# Reshaping a Nanobody Against a DUF2187 Domain-Containing Protein

The target is a DUF2187 domain-containing protein from Secundilactobacillus, and the binder is a nanobody. Both are numbered sequentially along the chains shown, so the nanobody numbers follow no antibody scheme.

Target sequence: MQKFQQGELVRYESAEELQGPVIGKVIQVLQSNVVIEVLNFYFKDRQRVSELNFVITACPTELKSLRVINYGN

Starting nanobody: EVQLVESGGGLVQAGGSLRLSCVASGIGANLNAMAWYRQPPGNERDWVATIVQEITLYADSVKGRFTVSRDNAKNTLYLQMNSLEPEDTATYYCWDLLREIWGQGTLVTVSS

The two are predicted to dock like this:
């Protein structure tokens, strides 16, 4: 499992919460979840993102770090 | 459909400068979450820089020499490259972080 740090940029994807992916920033790391601030998202999710007040509590498996990207993705 | 097209590459002497451009086009195109990558000859693509809203991040090898910026009115992402070194020789690609699409690349060659 990938570990996350406060301030880190991440890509979030979950079909249950939103229709498309989100680019976010980690604002808090909890025991089982990671809280992110939404920074970029598809327009079709604008109402849902606004209802969430631009904050998503995510499972670590829904997140991918944007620090360094390996070849062969 | 969003498309990314890089330009501005060329041959430059070590110590010189270049500015690369990446123009985004198509329905829904925007430059809010973008990155630059580069692929040296015979190697894999390496991360260079990221810009998300006003947050910028740089690979250690380019910090202080490269600057990423954007002009939303022109739908264009820029990479200003200063103090170029032969090791900067590569094909440079822009990458849309949200949509996960690449541009076609622009070649930069830095000679001694």
């Amino acid at each position: 499992m990938q570990k996350f740090q406060q301030g880190e940029l991440v890509r979030y994807e979950s079909a249950e919460e939103l229709q498309g992916p989100v680019i976010g920033k980690v604002i808090q790391v909890l025991q089982s979840n990671v809280v992110i601030e939404v920074l970029n998202f598809y327009f079709k999710d604008r109402q849902r993102v606004s209802e969430l007040n631009f904050v998503i509590t995510a499972c670590p498996t829904e997140l991918k770090s944007l620090r360094v990207i390996n070849y062969g993705n | 459909e969003v498309q990314l097209v890089e330009s501005g590459g060329g041959l430059v002497q070590a110590g010189g400068s270049l500015r690369l451009s990446c123009v985004a086009s198509g329905i829904g195109a925007n430059l809010n979450a973008m990155a630059w990558y580069r692929q040296p000859p015979g190697n894999e693509r390496d991360w260079v820089a990221t810009i998300v809203q006003e947050i910028t991040l740089y690979a250690d090898s380019v910090k202080g020499r490269f600057t990423v910026s954007r002009d939303n009115a022109k739908n264009t992402l820029y990479l200003q490259m200063n103090s170029l070194e032969p090791e900067d020789t590569a094909t440079y690609y822009c990458w849309d972080l949200l949509r996960e699409i690449w541009g076609q690349g622009t070649l930069v060659t830095v000679s001694s």

All structures here are computed, and so is every verdict on binding: each rests on a predicted interface, never on a measurement.

The site is a patch of strands and loops on the target. Its strands offer greasy Leu9, Ile23 and Leu39, polar Asn40 and positively charged Arg11; its loops add Pro21, Phe41, Tyr42 and Leu66. In the starting model, all three of the nanobody's binding loops (CDR1, CDR2 and CDR3) reach this patch, with a little help from the framework.

Each mutant below is compared with the parent, meaning the best design so far. A change is carried forward only if the mutant becomes the new parent.

## Tyrosine in place of Asn30

Asn30 sits in CDR1 of the nanobody. Is predicted binding to the target enhanced by the tyrosine mutant?

Result: No, it is predicted to be diminished, and the parent stays. Asn30 only grazes the target's Asn40, and Tyr30 adds no more than a light touch on Phe41. Meanwhile the binder's Val52 and Ile55 both lose their contact with the target's Leu9. The larger aromatic ring may cost more in CDR2 than it earns in CDR1.

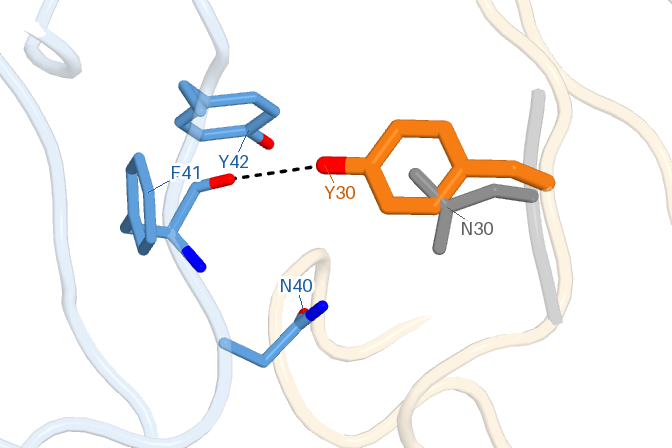
Tyrosine (orange) in place of the binder's Asn30 (gray), with the target's Asn40, Phe41 and Tyr42 in blue. In every panel, a dashed line is a polar contact in that particular model; the discussion ignores those that don't recur across predictions.

## Alanine in place of Leu98

Leu98 sits in CDR3. Would the alanine mutant bind the target more weakly than the parent, or more strongly?

Result: Much more weakly, by prediction, so Leu98 stays. In the parent its side chain is surrounded by the target's Pro21, Val22, Ile23, Asn40, Phe41 and Tyr42, while its backbone hydrogen-bonds to Arg11. For the mutant the model finds no placement it can trust, so there are no new contacts to compare. Alanine is probably too small to fill leucine's place.

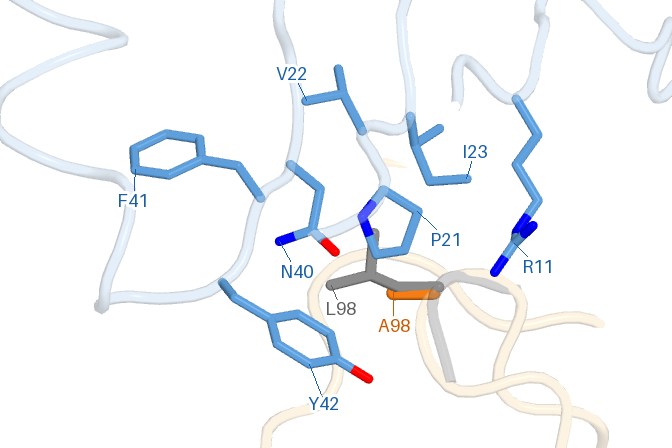
Alanine in place of the binder's Leu98, laid onto the earlier design's pose, with the target's Arg11, Pro21, Val22, Ile23, Asn40, Phe41 and Tyr42.

## Aspartate in place of Asn30

This change returns to position 30 in CDR1, swapping a neutral amide for a similarly sized acid. Compare the aspartate mutant with the parent: which is predicted to bind the target more tightly?

Result: The aspartate mutant, by prediction. It becomes the new parent, and Asp30 is carried forward. The contacts do not explain the gain: Asn30 only brushes the target's Asn40, and so does Asp30. What certainly differs is the negative charge, but its role remains open.

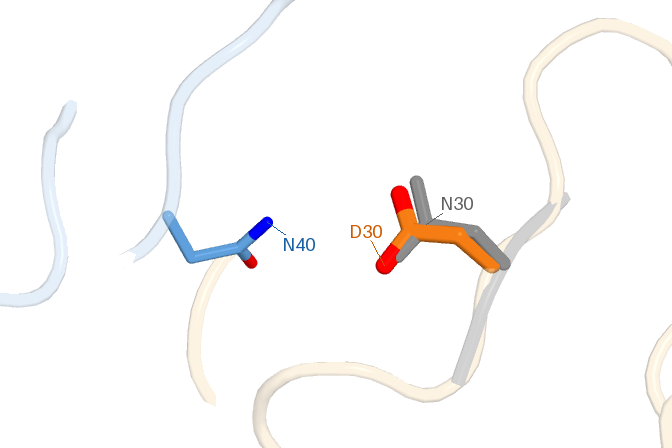
Aspartate in place of the binder's Asn30, with the target's Asn40.

## Methionine in place of Ala33

Ala33 is another CDR1 residue, with a very small side chain. Would the methionine mutant bind the target better or worse than the parent?

Result: Far worse, according to the prediction, and Ala33 is kept. In the parent, Ala33 nestles against the target's Ile23 and Asn40. With methionine there, the model no longer gives a dependable arrangement of the two proteins. Methionine is greasy enough for Ile23, so its greater bulk is the likelier problem.

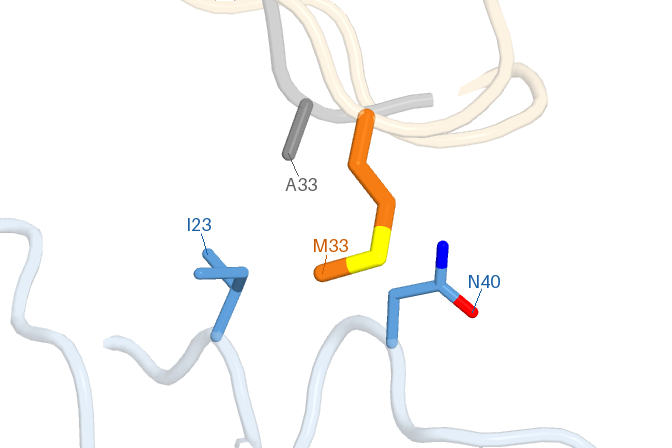
Methionine in place of the binder's Ala33, with the target's Ile23 and Asn40.

## Tryptophan in place of Leu98

Here the CDR3 leucine gives way to the largest natural side chain. Is predicted binding to the target enhanced by the tryptophan mutant?

Result: No, it is predicted to be greatly diminished, and the parent stands. Leu98 touches six target residues with its side chain, from Pro21 to Tyr42. No reliable pose emerges for Trp98, so its contacts cannot be read. Since alanine also fares badly here, the surroundings seem matched to leucine's size, with tryptophan probably too large.

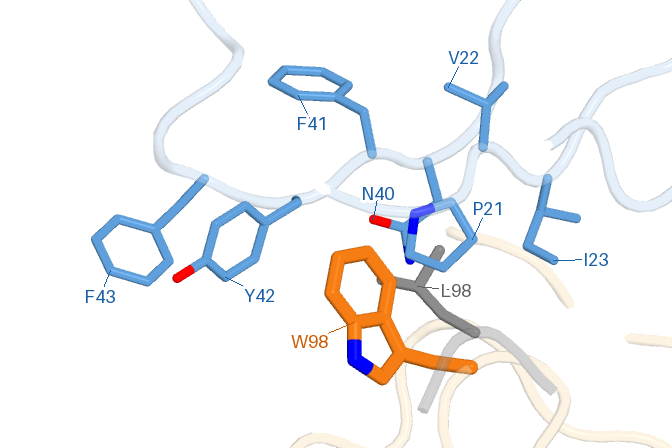
Tryptophan in place of the binder's Leu98, with the target's Pro21, Val22, Ile23, Asn40, Phe41, Tyr42 and Phe43.

## Valine in place of Leu98

Valine is a subtler change at the same CDR3 position: still greasy, but shorter and branched closer to the backbone. Would this mutant bind the target more strongly than the parent, or more weakly?

Result: Much more weakly, the prediction says, so leucine remains. Again the parent's contacts with Pro21, Val22, Ile23, Asn40, Phe41 and Tyr42 have no trustworthy counterpart in the mutant. Greasiness alone does not appear to be enough; leucine's extra reach probably matters.

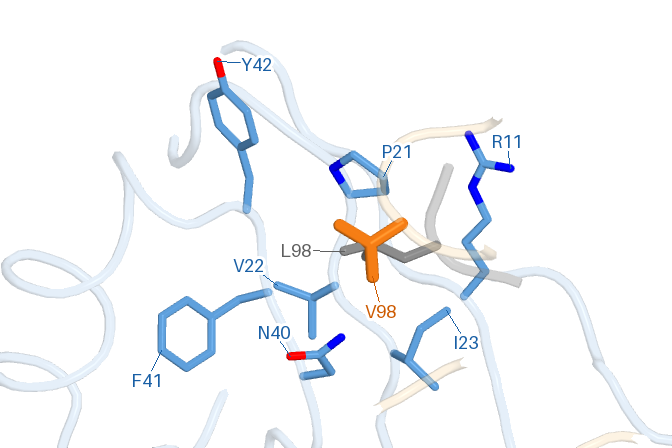
Valine in place of the binder's Leu98, with the target's Arg11, Pro21, Val22, Ile23, Asn40, Phe41 and Tyr42.

## Serine in place of Ala33

Serine is nearly as small as the CDR1 alanine it replaces, but carries a hydroxyl. Compare the serine mutant with the parent: which is predicted to bind the target more tightly?

Result: The serine mutant, by prediction, so it becomes the parent and Ser33 joins Asp30. Ala33 rests on the target's Ile23 and Asn40. Ser33 still rests on Ile23 and now hydrogen-bonds to Asn40, which probably outweighs the contact that the binder's Trp47 loses with Ile69.

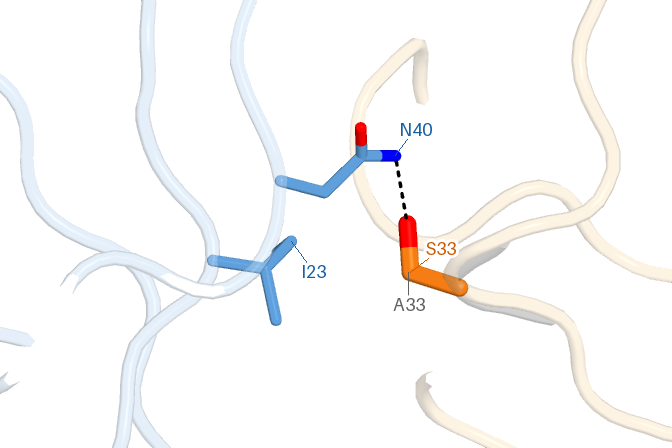
Serine in place of the binder's Ala33, with the target's Ile23 and Asn40.

## Asparagine in place of Ser33

Asparagine is also polar, but larger than the CDR1 serine now in the parent. Would the asparagine mutant bind the target better or worse than the parent?

Result: Far worse, by prediction, and Ser33 stays. The parent's serine contacts the target's Ile23 and hydrogen-bonds to Asn40; the mutant yields no pose firm enough to show what replaces them. Asparagine could hydrogen-bond too, so size again looks like the obstacle.

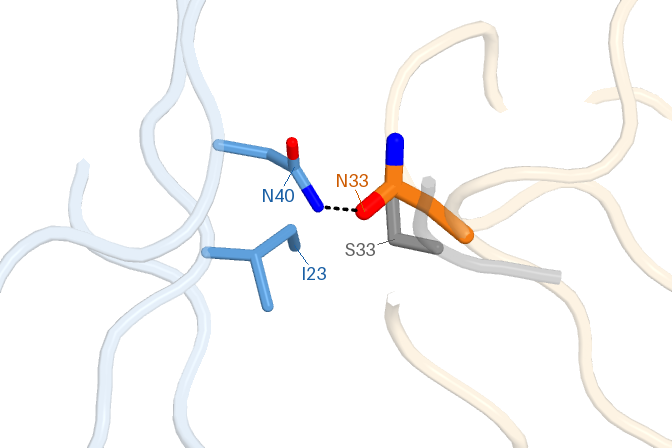
Asparagine in place of the binder's Ser33, with the target's Ile23 and Asn40.

## Methionine in place of Gln53

Gln53 sits in CDR2. Is predicted binding to the target enhanced by the methionine mutant?

Result: No, it is predicted to be essentially unaltered, so the parent is retained. Gln53 lies against the target's Leu39, and its side chain hydrogen-bonds to that residue's backbone. Met53 gives up the hydrogen bond but keeps the contact with Leu39, while the binder's Asn32 gains a hydrogen bond to Asn40. The surviving Leu39 contact may be what counts.

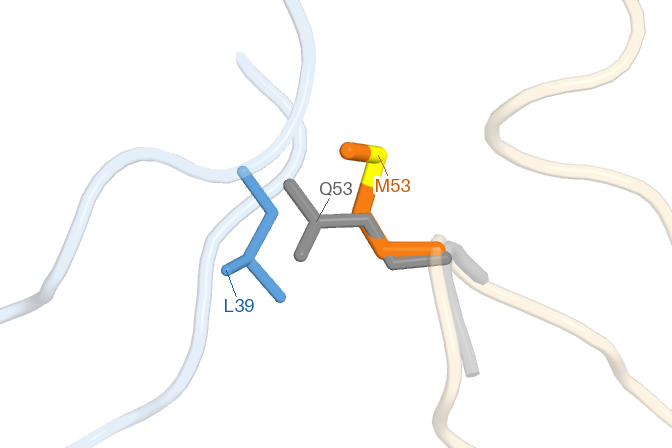
Methionine in place of the binder's Gln53, with the target's Leu39.

## Serine in place of Asn32

Asn32 belongs to CDR1, next to Ser33. Would the serine mutant bind the target more weakly than the parent, or more strongly?

Result: More weakly, by prediction, and Asn32 stays. Both the old asparagine and the new serine lie against the target's Asn40, so the list of contacts does not register the loss. The smaller serine probably covers less of Asn40.

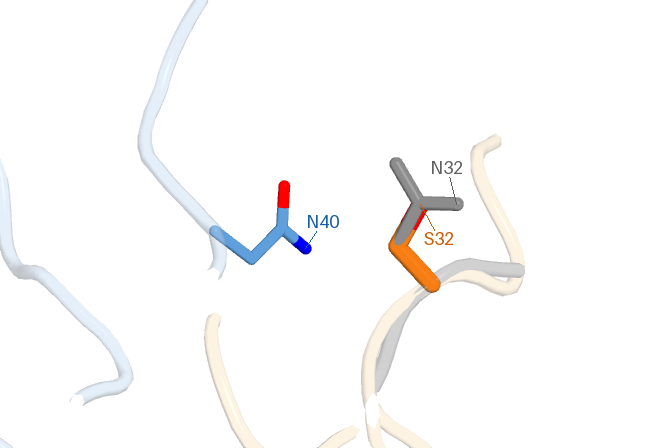
Serine in place of the binder's Asn32, with the target's Asn40.

## Aspartate in place of Leu57

Leu57 sits in CDR2, and this change trades a greasy side chain for an acid. Compare the aspartate mutant with the parent: which is predicted to bind the target more tightly?

Result: Neither; they look equivalent in the prediction, and the parent is kept. Leu57 merely skims the target's Leu9, whereas Asp57 skims Arg67 instead. The charges are opposite, but so slight a contact probably adds little.

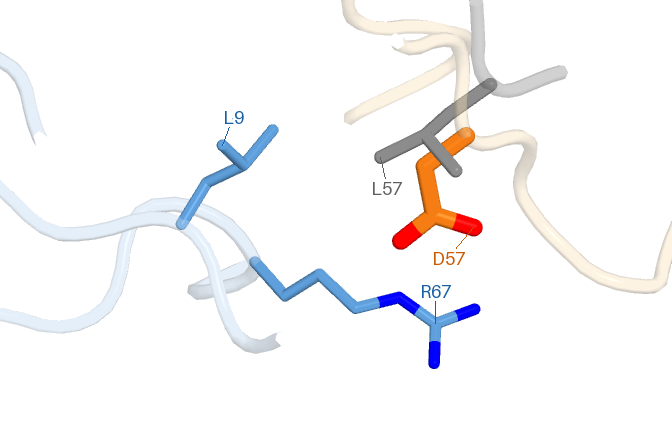
Aspartate in place of the binder's Leu57, with the target's Leu9 and Arg67.

## Threonine in place of Leu98

Threonine resembles valine in shape but brings a hydroxyl to this CDR3 position. Would the threonine mutant bind the target better or worse than the parent?

Result: Far worse, by prediction, and leucine holds its place. Here the model does show new contacts: Thr98 keeps only Asn40, losing the backbone hydrogen bond to Arg11 and contact with Pro21, Val22, Ile23, Phe41 and Tyr42. Other losses include the hydrogen bond from the binder's Asp30 to Asn40, and Glu100 now lies near the target's Glu13, a like charge. The framework's Tyr37 gains a hydrogen bond to the backbone of Ile69. Shorter, more polar threonine is probably a poor match for this largely greasy pocket.

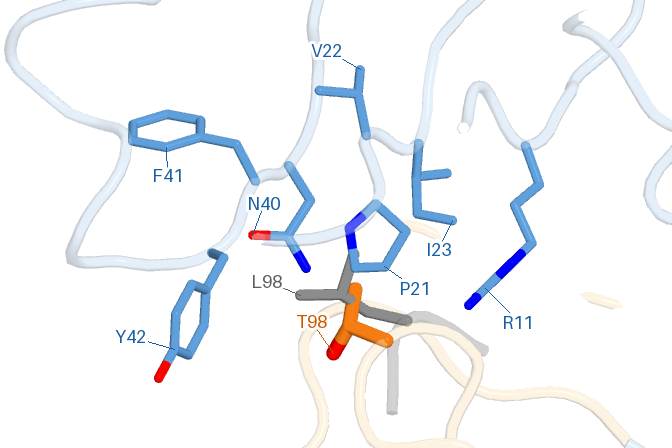
Threonine in place of the binder's Leu98, with the target's Arg11, Pro21, Val22, Ile23, Asn40, Phe41 and Tyr42.

## Tyrosine in place of Asn32

Now the CDR1 asparagine gives way to a large aromatic residue. Is predicted binding to the target enhanced by the tyrosine mutant?

Result: No, it is essentially unaltered in the prediction, so the parent remains. Asn32 lies against the target's Asn40, and Tyr32 does the same. Unlike serine, tyrosine is large enough to keep Asn40 well covered, which may be why nothing is lost.

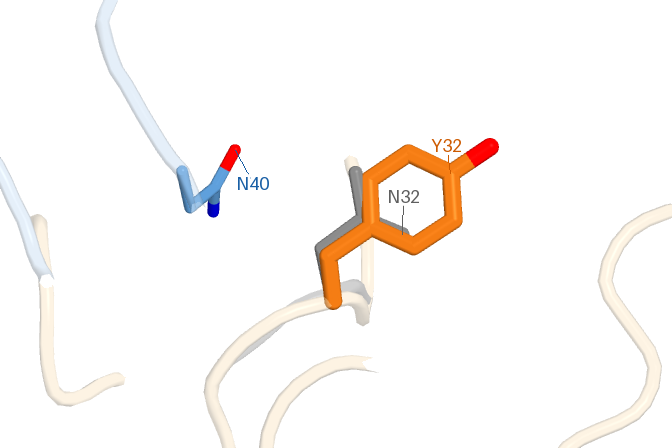
Tyrosine in place of the binder's Asn32, with the target's Asn40.

## Tyrosine in place of Ser33

The same aromatic residue is now placed one position along CDR1. Would this mutant bind the target more strongly than the parent, or more weakly?

Result: Much more weakly, by prediction, and Ser33 is kept. The parent's contact with the target's Ile23 and its hydrogen bond to Asn40 cannot be traced in the mutant, whose placement is too uncertain to interpret. Tyrosine also carries a hydroxyl, so its bulk is the more likely fault.

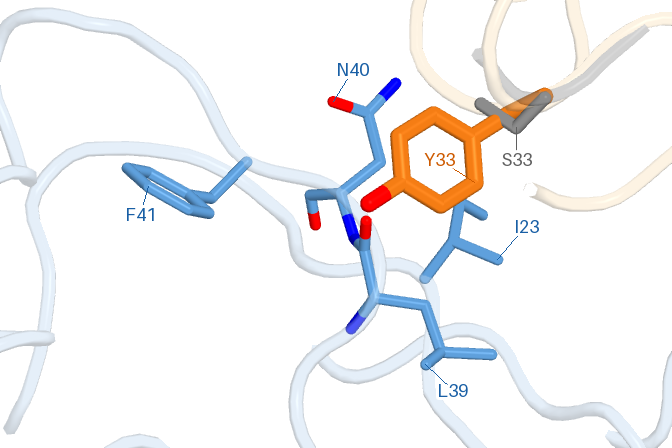
Tyrosine in place of the binder's Ser33, laid onto the earlier design's pose, with the target's Ile23, Leu39, Asn40 and Phe41.

## Glycine in place of Leu57

This change removes the side chain at position 57 in CDR2. Compare the glycine mutant with the parent: which is predicted to bind the target more tightly?

Result: The glycine mutant, by prediction. It becomes the parent, carrying Gly57 alongside Asp30 and Ser33. Leu57 hardly meets the target's Leu9, and Gly57 hardly meets Val68. The visible gains are nearby: the binder's Thr50 now contacts Val68, and Ile55 contacts Asn70. Losing the side chain may give these neighbors room to approach.

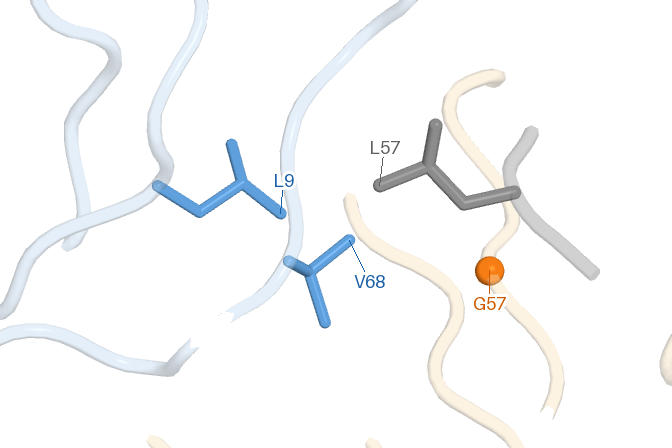
Glycine in place of the binder's Leu57, with the target's Leu9 and Val68.

## Arginine in place of Gln53

Arginine brings length and a positive charge to this CDR2 position. Would the arginine mutant bind the target better or worse than the parent?

Result: Neither; the prediction puts them about level, and Gln53 is retained. The side-chain hydrogen bond to the backbone of the target's Leu39 disappears, but Arg53 still lies against Leu39. As with methionine, keeping that contact may be enough.

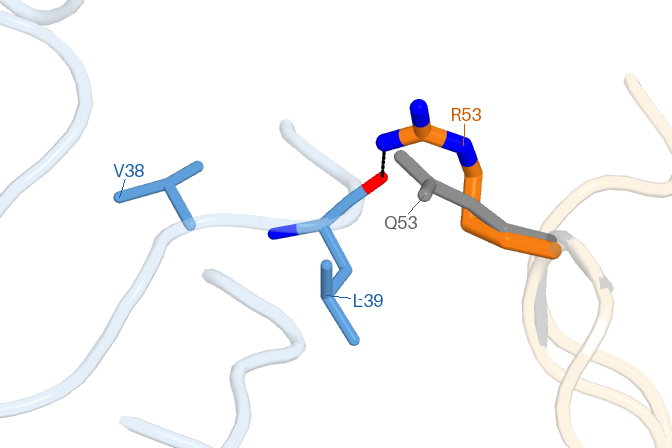
Arginine in place of the binder's Gln53, with the target's Val38 and Leu39.

## Serine in place of Asn32, on the newer parent

The earlier CDR1 change is repeated, now with Gly57 present. Is predicted binding to the target enhanced by the serine mutant?

Result: No, it is again predicted to be diminished, and Asn32 stays. Ser32 still meets the target's Asn40, but the binder's Leu98 and Arg99 both lose contact with Tyr42, and Glu100 comes near the like-charged Glu13. Serine's smaller size remains the simplest explanation.

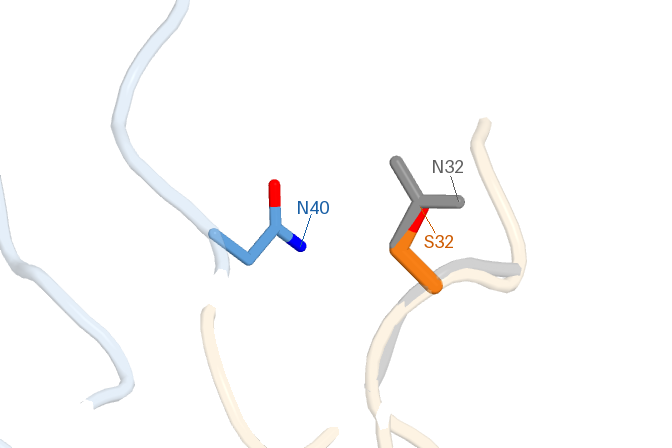
Serine in place of the binder's Asn32 in the newer parent, with the target's Asn40.

## Glycine in place of Ser33

Glycine takes away the CDR1 serine's small side chain altogether. Would the glycine mutant bind the target more weakly than the parent, or more strongly?

Result: More weakly, by prediction, so serine remains. Ser33 contacts the target's Ile23 and hydrogen-bonds to Asn40, whereas Gly33 has only a faint touch on Asn40. The binder's Asp30 loses its hydrogen bond to Asn40 as well. With no side chain, glycine cannot replace what serine's hydroxyl supplies.

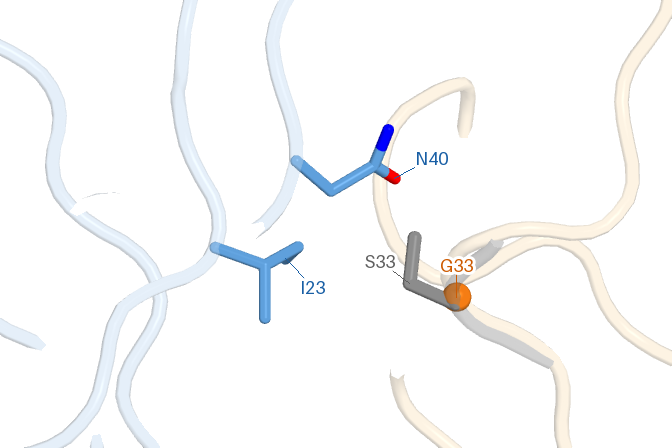
Glycine in place of the binder's Ser33, with the target's Ile23 and Asn40.

## Glycine in place of Glu100

Glu100 is a negatively charged residue in CDR3. Compare the glycine mutant with the parent: which is predicted to bind the target more tightly?

Result: The parent does, by prediction, and Glu100 is kept. Glu100 forms a salt bridge with the target's Arg11; Gly100 has no lasting contact with the target, and the binder's Leu97 loses Ile23 too. The missing charge pair is the likely main cost.

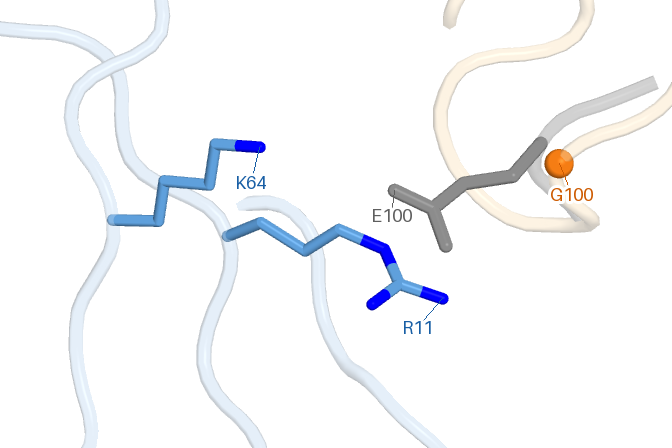
Glycine in place of the binder's Glu100, with the target's Arg11 and Lys64.

## The best design

The best design carries Asp30, Ser33 and Gly57, and is predicted to bind far better than the starting nanobody. Its modelled interface is a confident one, though whether it binds in reality is unknown.

Best nanobody: EVQLVESGGGLVQAGGSLRLSCVASGIGADLNSMAWYRQPPGNERDWVATIVQEITGYADSVKGRFTVSRDNAKNTLYLQMNSLEPEDTATYYCWDLLREIWGQGTLVTVSS

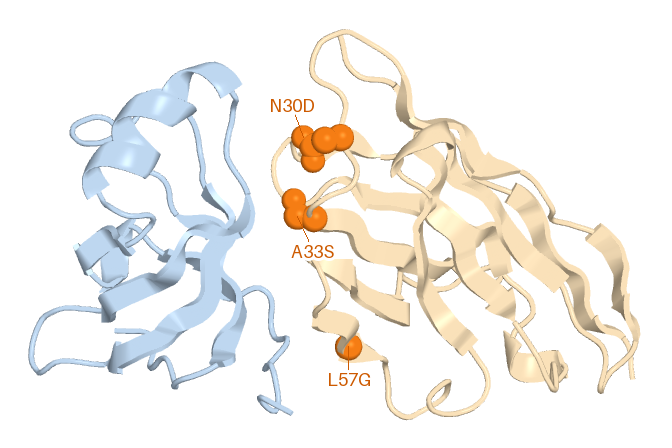
The whole complex, with the target in pale blue, the nanobody in pale orange, and the side chains that differ from the start as orange spheres.

## What this target wants from a binder

The predictions favor leucine at binder position 98 above all. It fills a largely greasy pocket between Pro21 and Tyr42, and alanine, valine, threonine and tryptophan are all predicted to be far worse. Nearby, an acid at position 100 suits the target's Arg11; glycine there forfeits the salt bridge.

Position 33 favors a side chain that is small and polar. Serine does better than alanine or glycine, while methionine, asparagine and tyrosine are best avoided, probably because of their size. At position 32, asparagine and tyrosine look equally good, and serine looks too small.

CDR2 is more forgiving. Position 53 accepts glutamine, methionine or arginine, all of which stay against Leu39. At position 57, glycine is favored, while leucine and aspartate come out level; leaving space for neighboring residues may be the advantage.

Position 30 favors aspartate over asparagine and disfavors tyrosine. The reason for aspartate's gain is uncertain, although the best model does show Asp30 hydrogen-bonded to Asn40. Overall, the predictions reward a snug fit around Ile23 and Asn40, and a charge partner for Arg11, more than they reward sheer bulk.